# Designing a minibinder against a Geminocystis DUF5331 protein

The target is a DUF5331 domain-containing protein from Geminocystis.

Target sequence: MEEFEEFKAQLKEKWLNYYQVNLSCLEKNKLQILQCEFPVNNVNTGAKEYQIRPIDSIILSIIISFDQKTKDYIQFLSMATNDTYRIVELLGLNFDPKIELEKRKEERAKNQLIEPPSPLDEFRNKNF

Starting binder sequence: PSKEEKKDALIMLEIFLEILKNLPLSLDKILELHDEIYDAFIKAGGSEKDFQKLKRKLKKKGPDGAADLVKDFIKKFN

Co-folded model of the target and the binder:
């Protein structure tokens, strides 16, 4: 259903913004104990590769604070399982936020190169 | 129920669908979720009769059979 996918997309945006503002310094401050590794399948080779993200309890404690509805959904999931890794996964947050932020930055830069405003484009737009 | 309450109920049913598809659940565990699922089902627009059908499907076919039925109800309620 589109409602849960929209919720997950909005949650992901809130989480990425929070991470960028507040948590991007984890590597600089040597707070590696607050991060965990998780496996990702390489589509091309089939081999497992590892990515890094904040530990489950950090993610869940932060997103619970975003709003009451997110807290209610996590409480419901917690009734179904004690596996916090699975809860993070079901909410669509089992990814490396640094890699995702870099991917989005590169996509914005790529789109700028494909259609950069140029003197010719500005001239052409004015004559249309 | 309000439009916002229905939206939240649909999200809860979709979470339940993901639970059925992805978690190893016993029937006892699913029964612990009963009141939350029932409340969401009714607020999303489901009937008592449809909910009893879901309960029978869950008992007879387990989580996989129930997941198919929940997916159909979510489409119906939208």
């Amino acid at each position: 259903m589109e409602e849960f996918e929209e919720f997950k997309a909005q949650l992901k945006e809130k989480w990425l913004n929070y991470y960028q503002v507040n948590l991007s310094c984890l590597e600089k401050n040597k707070l590696q104990i607050l991060q965990c590794e998780f496996p990702v399948n390489n589509v091309n080779t089939g081999a497992k590769e590892y990515q890094i993200r904040p530990i489950d309890s950090i993610i869940l404690s932060i997103i619970i604070s975003f709003d009451q509805k997110t807290k209610d959904y996590i409480q419901f999931l917690s009734m179904a399982t004690n596996d916090t890794y699975r809860i993070v996964e079901l909410l669509g947050l089992n990814f490396d936020p640094k890699i995702e932020l870099e991917k989005r930055k590169e996509e914005r830069a790529k789109n700028q190169l494909i259609e950069p405003p140029s003197p010719l484009d500005e001239f052409r737009n004015k004559n249309f | 129920p309000s439009k916002e309450e229905k939206k939240d109920a649909l999200i809860m049913l979709e979470i339940f669908l993901e639970i059925l598809k992805n978690l190893p659940l016993s029937l006892d565990k699913i029964l612990e979720l009963h009141d939350e699922i029932y409340d969401a089902f009714i607020k999303a627009g489901g009937s008592e009769k449809d909910f009893q059908k879901l309960k029978r499907k869950l008992k007879k076919k387990g989580p996989d059979g129930a997941a198919d039925l929940v997916k159909d109800f979510i489409k119906k309620f939208n």

All structures and binding changes described here are computed predictions, not measurements.

## The loop and the start of helix 1

Does L23->Y weaken or strengthen the binder's grip on the target? It is predicted to weaken it greatly, so the starting design remains the reference, the best design so far. L23 sits in the loop after binder helix 1, against target A80, T81, R86 and L90. Tyrosine keeps only T81 and R86, while binder E18 and N22 lose touch with target F4 and L90, respectively. The larger, stiffer ring probably fits this patch poorly and displaces its neighbours.

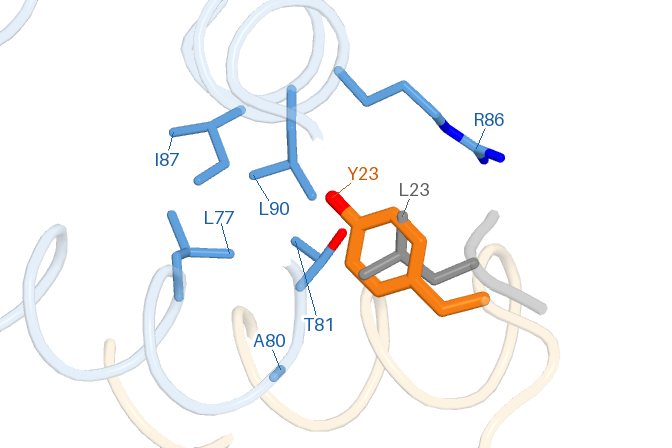
L23->Y, with the old side chain gray, the new one orange, and target residues including A80, T81, R86 and L90 blue. The close-ups each come from a single predicted structure, whose polar contacts are dashed; a bond that most other predictions lack is treated as absent in the text.

Is E4->R likely to make the binder stickier? No, predicted binding is about the same, and the reference keeps E4. Near the start of helix 1, this glutamate forms a salt bridge with target K69, whereas arginine finds no lasting partner. The hydrogen bond from binder D8 to target Y73 also disappears. Both interactions seem dispensable, perhaps because D8 still pairs with K69.

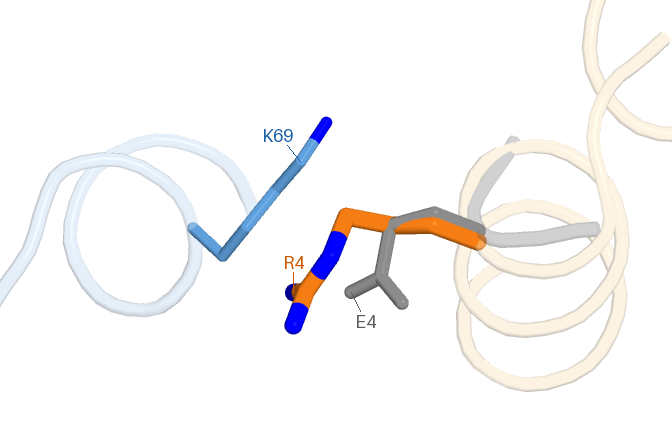
E4->R beside target K69.

Does the D8->L variant retain, exceed or fall short of the reference's binding? It falls far short in the prediction and is set aside. D8, on helix 1, makes a salt bridge with target K69 and a hydrogen bond to target Y73. Leucine still touches K69 but can form neither bond, and binder E4 loses its salt bridge too. Comparison with the previous trial suggests that the costly part is leaving K69 with no acidic partner at all.

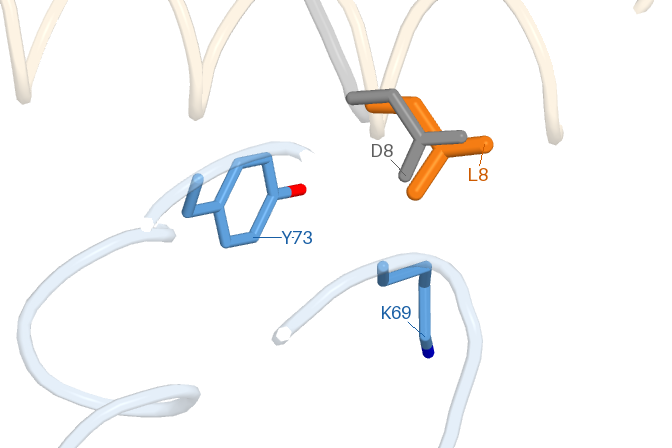
D8->L with target K69 and Y73.

## The hydrophobic face and its rim

Does I11->V make this a better binder? No, it is predicted to be much the same, and I11 stays. In the middle of helix 1, both isoleucine and valine rest against target E3, F4 and Y73. Binder E14 also gains contact with target E3, including a hydrogen bond to its backbone, without evident benefit. Valine is branched like isoleucine and only one carbon smaller, which apparently suffices to cover this surface.

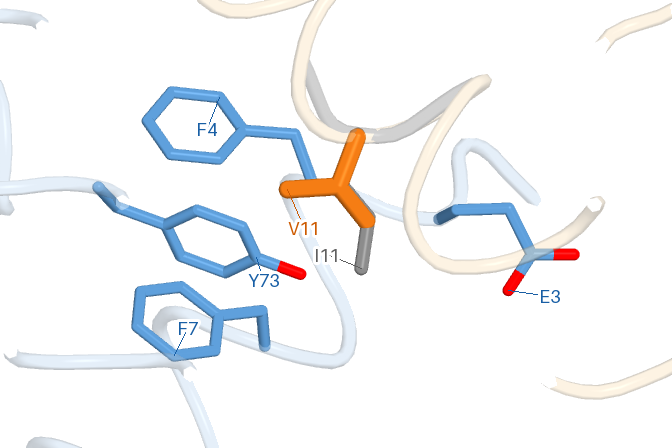
I11->V among target E3, F4, F7 and Y73.

Does the K29->Y variant lose or gain affinity relative to the reference? It loses a great deal of predicted affinity and is dropped. K29, on binder helix 2, lies against target A80. With tyrosine there, the binder cannot be placed reliably on the target, so its new contacts are unknown. A broad ring may be harder to accommodate at this edge than lysine's flexible chain.

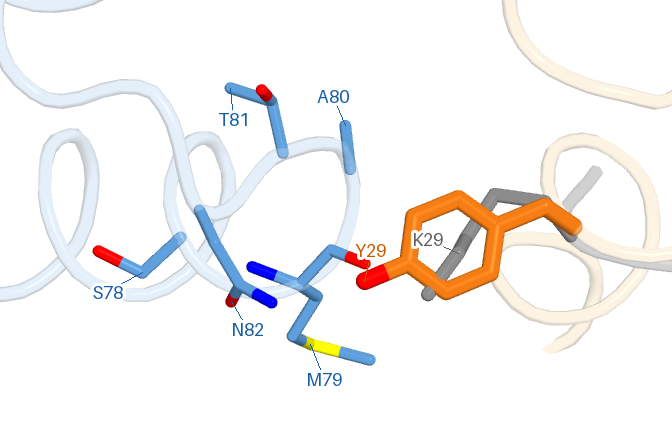
K29->Y, laid onto the earlier design's pose, near target M79, A80 and T81.

If the F16->L variant were made, would it lose grip on the target? Yes, its grip is expected to loosen, so F16 remains. This helix 1 residue touches target F76, and leucine does too. The contacts alone therefore do not explain the loss, though an aromatic ring may offer F76 a broader, better matched surface than leucine can.

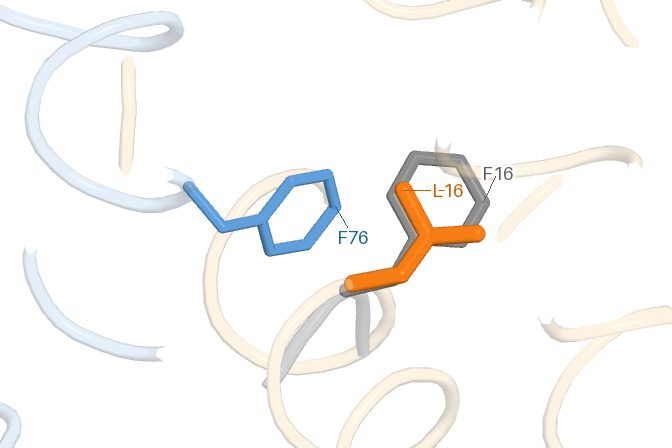
F16->L next to target F76.

## Beside the target's N-terminus

Does E14->K weaken or strengthen the grip? It strengthens the predicted grip, and this variant becomes the reference. On helix 1, E14 touches target M1 and F4 and hydrogen bonds to their backbone. Lysine keeps only the contact with F4, and binder K29 parts from target A80. New contacts cannot account for the gain. A plausible cause is charge: the target's N-terminal stretch is rich in glutamate and should favor a positive neighbour over a negative one.

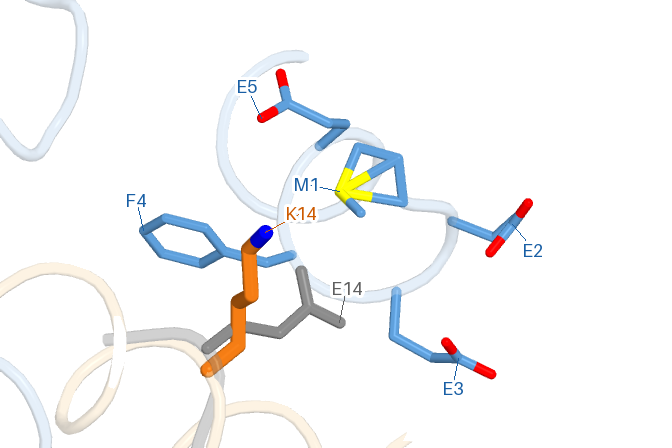
E14->K beside target M1, E2, E3, F4 and E5.

Is L10->F, added to the reference carrying K14, likely to make the binder stickier? No, it is predicted to be far less sticky, and L10 is kept. This helix 1 leucine only grazes target E3, and phenylalanine makes no consistent contact. Elsewhere, binder K29 regains target A80 and binder N78 forms a hydrogen bond to target E3. These changes leave the large loss unexplained.

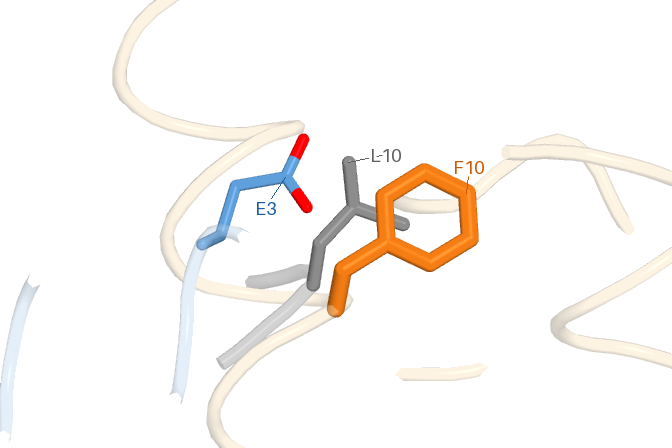
L10->F near target E3.

## Around target F76 and A80

Does the L33->Y variant retain, exceed or fall short of the reference's binding? Its computed binding falls far short, leaving the reference unchanged. From helix 2, L33 nestles among target F76, M79 and A80, all nonpolar. The tyrosine variant has no dependable bound arrangement. Its extra bulk could be responsible, as could its polar hydroxyl, and this trial alone cannot separate the two.

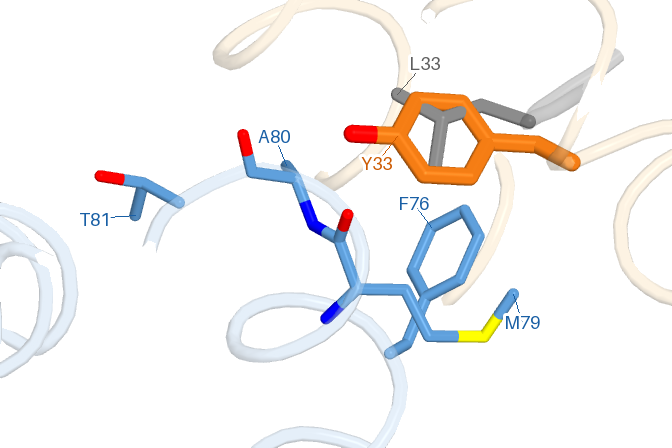
L33->Y with target F76, M79, A80 and T81.

Does I15->P make this a better binder? No, the prediction is for a far worse one, so I15 stays. It lies at the heart of helix 1, meeting target F4, Y73, F76 and L77. With proline, the binder's position becomes uncertain. Proline lacks the backbone hydrogen needed for helical hydrogen bonding, so it probably distorts the helix while also removing a central hydrophobic side chain.

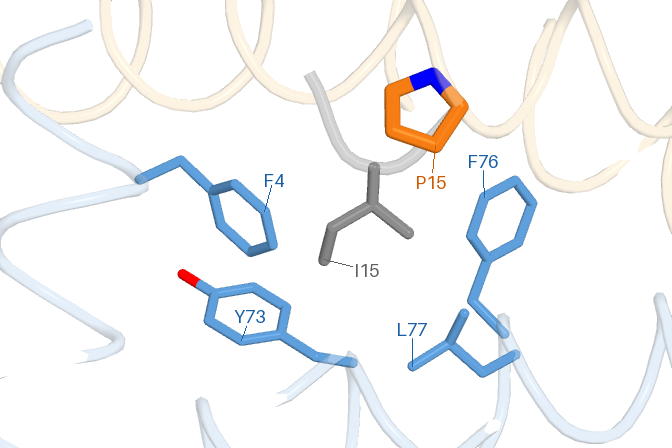
I15->P, superimposed on the earlier design's pose, with target F4, Y73, F76 and L77.

Does the L23->A variant lose or gain affinity? Its modelled affinity drops sharply, and the replacement is discarded. In the current reference, this loop leucine leans on target T81 and R86, while the alanine variant yields no trustworthy complex. Alanine is probably too short to fill the space. Since tyrosine also fares badly here, the site appears to prefer something close to leucine in size and shape.

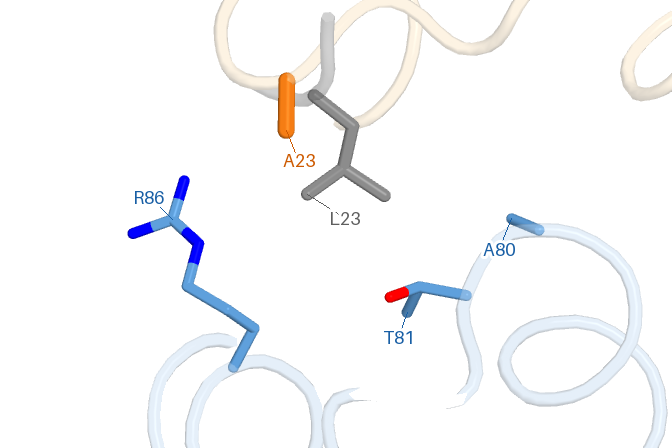
L23->A, overlaid on the earlier design's pose, near target A80, T81 and R86.

## Along the target's first helix

If the N78->Y variant were made, would it lose grip? No, its grip is predicted to tighten, and the reference now carries E14->K + N78->Y. The binder's C-terminal residue only brushes target E3, whether asparagine or tyrosine. The differences lie elsewhere: binder K7 gains a salt bridge with target E6, binder L10 settles against target E3, and binder L25 leaves target A80. The benefit thus seems indirect, perhaps through a change in how helix 1 is seated.

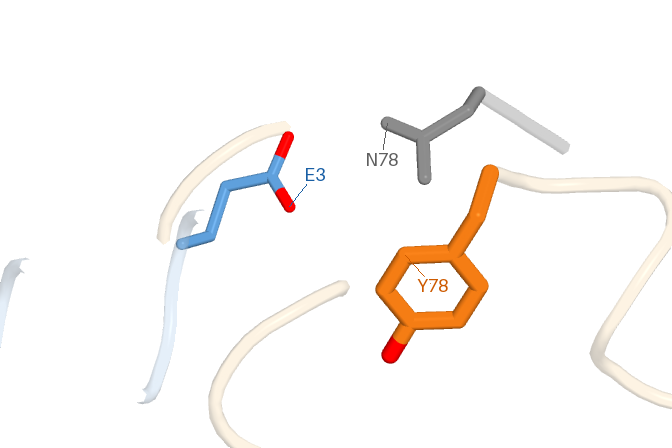
N78->Y near target E3.

Is K7->E likely to make the binder stickier? No, it is expected to be much less sticky, so K7 is retained. This helix 1 lysine lies along target E3 and pairs with target E6. Glutamate holds on to neither, and binder L10 also loses E3. An added contact between binder E4 and target K69 does not compensate. The likely cause is that charge reversal turns attraction to this acidic patch into repulsion.

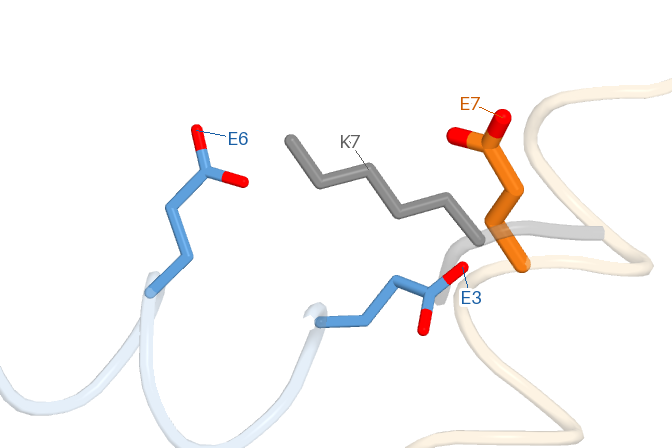
K7->E with target E3 and E6.

Does the I11->Y variant retain, exceed or fall short of the reference's binding? It is predicted to fall short by a wide margin and is not kept. In the reference, I11 is surrounded by target E3, F4, F7 and Y73. Tyrosine leaves the binding arrangement unresolved. Given that valine was tolerated earlier, this pocket seems to accept a slightly smaller side chain but to lack room for a large ring.

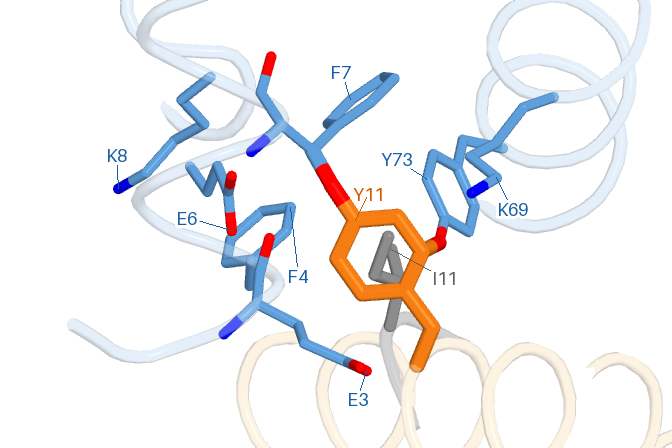
I11->Y among target residues including E3, F4, F7 and Y73.

## The surface from target Y73 to A80

Does M12->R make this a better binder? No, a far worse one by prediction, and M12 remains. From helix 1, methionine spans target Y73 and F76. Arginine keeps Y73 and adds a salt bridge with target D72, but gives up F76. Binder D8 and Y78 gain hydrogen bonds to target Y73 and E3, while binder L10, E18 and E32 lose target E3, F4 and M79, respectively. The new polar bonds apparently cannot make up for the lost packing.

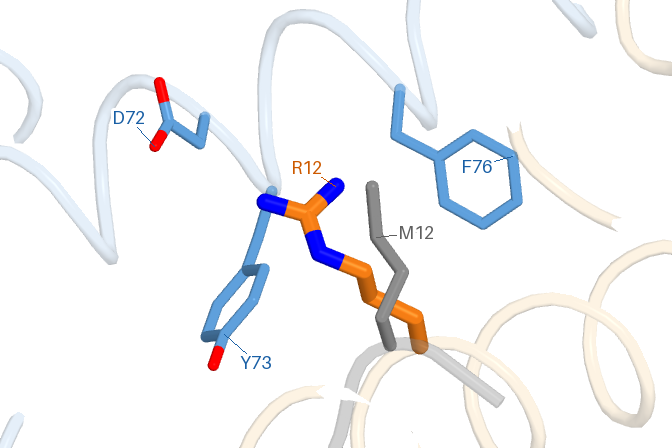
M12->R with target D72, Y73 and F76.

Does the L33->F variant lose or gain affinity? It loses heavily in computed affinity, so the reference stands. Phenylalanine touches target F76, M79 and A80 just as leucine does, but the surrounding contacts shift. Binder L25 and K29 reach target A80, and binder Y78 hydrogen bonds to target E3. Meanwhile, binder K7 loses its salt bridge with target E6, and binder L10 and E18 leave target E3 and F4. The ring may tilt the binder, which suggests that tyrosine's hydroxyl is not the only difficulty at this position.

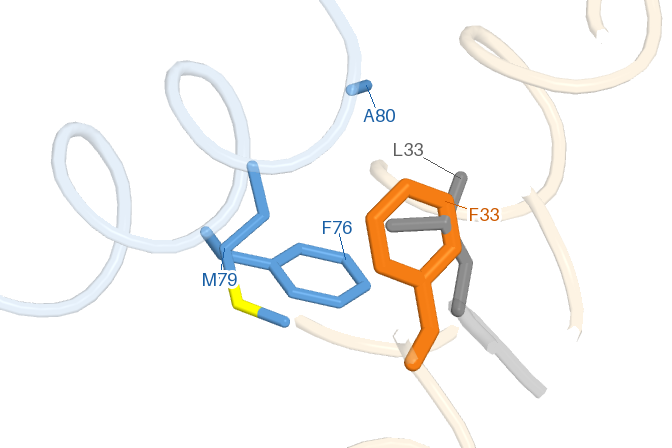
L33->F against target F76, M79 and A80.

If the L33->W variant were made, would it lose grip? Yes, its predicted grip loosens greatly, and leucine is kept. Where L33 fits against target F76, M79 and A80, tryptophan gives no reliable placement of the binder. All three aromatic replacements fare badly here, pointing to a limit on size or shape.

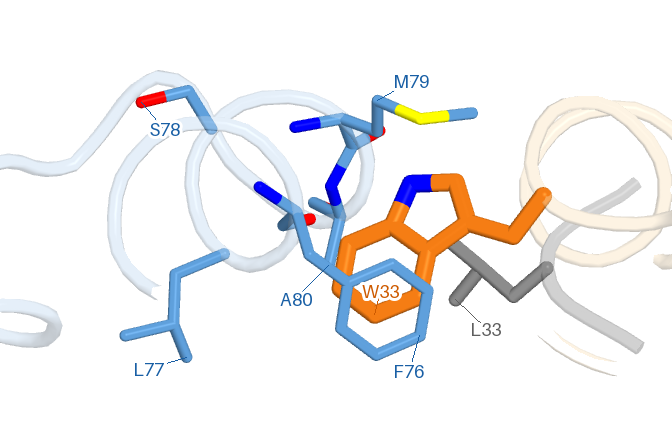
L33->W, laid onto the earlier design's pose, with target F76 through A80.

## What the target wants from a binder

The best design overall carries E14->K + N78->Y. It is predicted to bind far better than the starting design, and its interface is modelled with confidence.

Final binder sequence: PSKEEKKDALIMLKIFLEILKNLPLSLDKILELHDEIYDAFIKAGGSEKDFQKLKRKLKKKGPDGAADLVKDFIKKFY

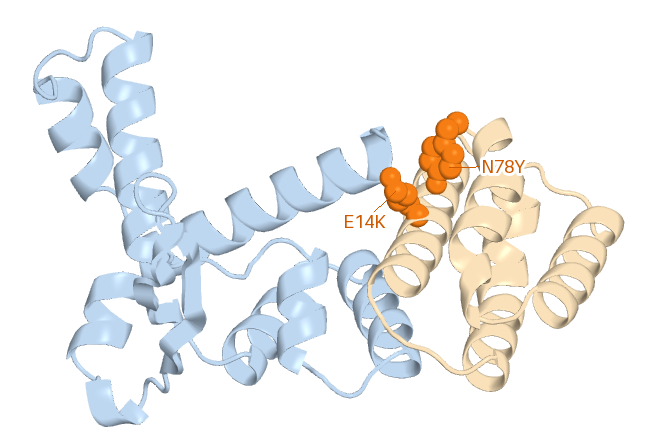
The whole final complex, with the target pale blue, the binder pale orange, and the side chains from E14->K + N78->Y as orange spheres.

The predictions favor a closely fitted hydrophobic centre. Binder I11, M12, I15, F16 and the untested I19 cover target F4, Y73, F76 and L77. This face does best with a compact branched side chain at 11, methionine rather than arginine at 12, a nonpolar residue compatible with a helix at 15, and phenylalanine rather than leucine at 16. Leucine is preferred at binder position 23, beside target T81 and R86, and at 33, against target F76, M79 and A80.

Around that centre, the predictions favor complementary charges: lysines at binder positions 7 and 14 near the target's acidic N-terminus, and aspartate at 8 facing target K69. Binder position 4 is more forgiving, and tyrosine at 78 helps despite scarcely reaching the target.

The changes to avoid, on these predictions, are aromatic rings at binder positions 10, 11, 23, 29 and 33, alanine at 23, proline in the middle of helix 1, reversing the charge at 7 and removing it at 8.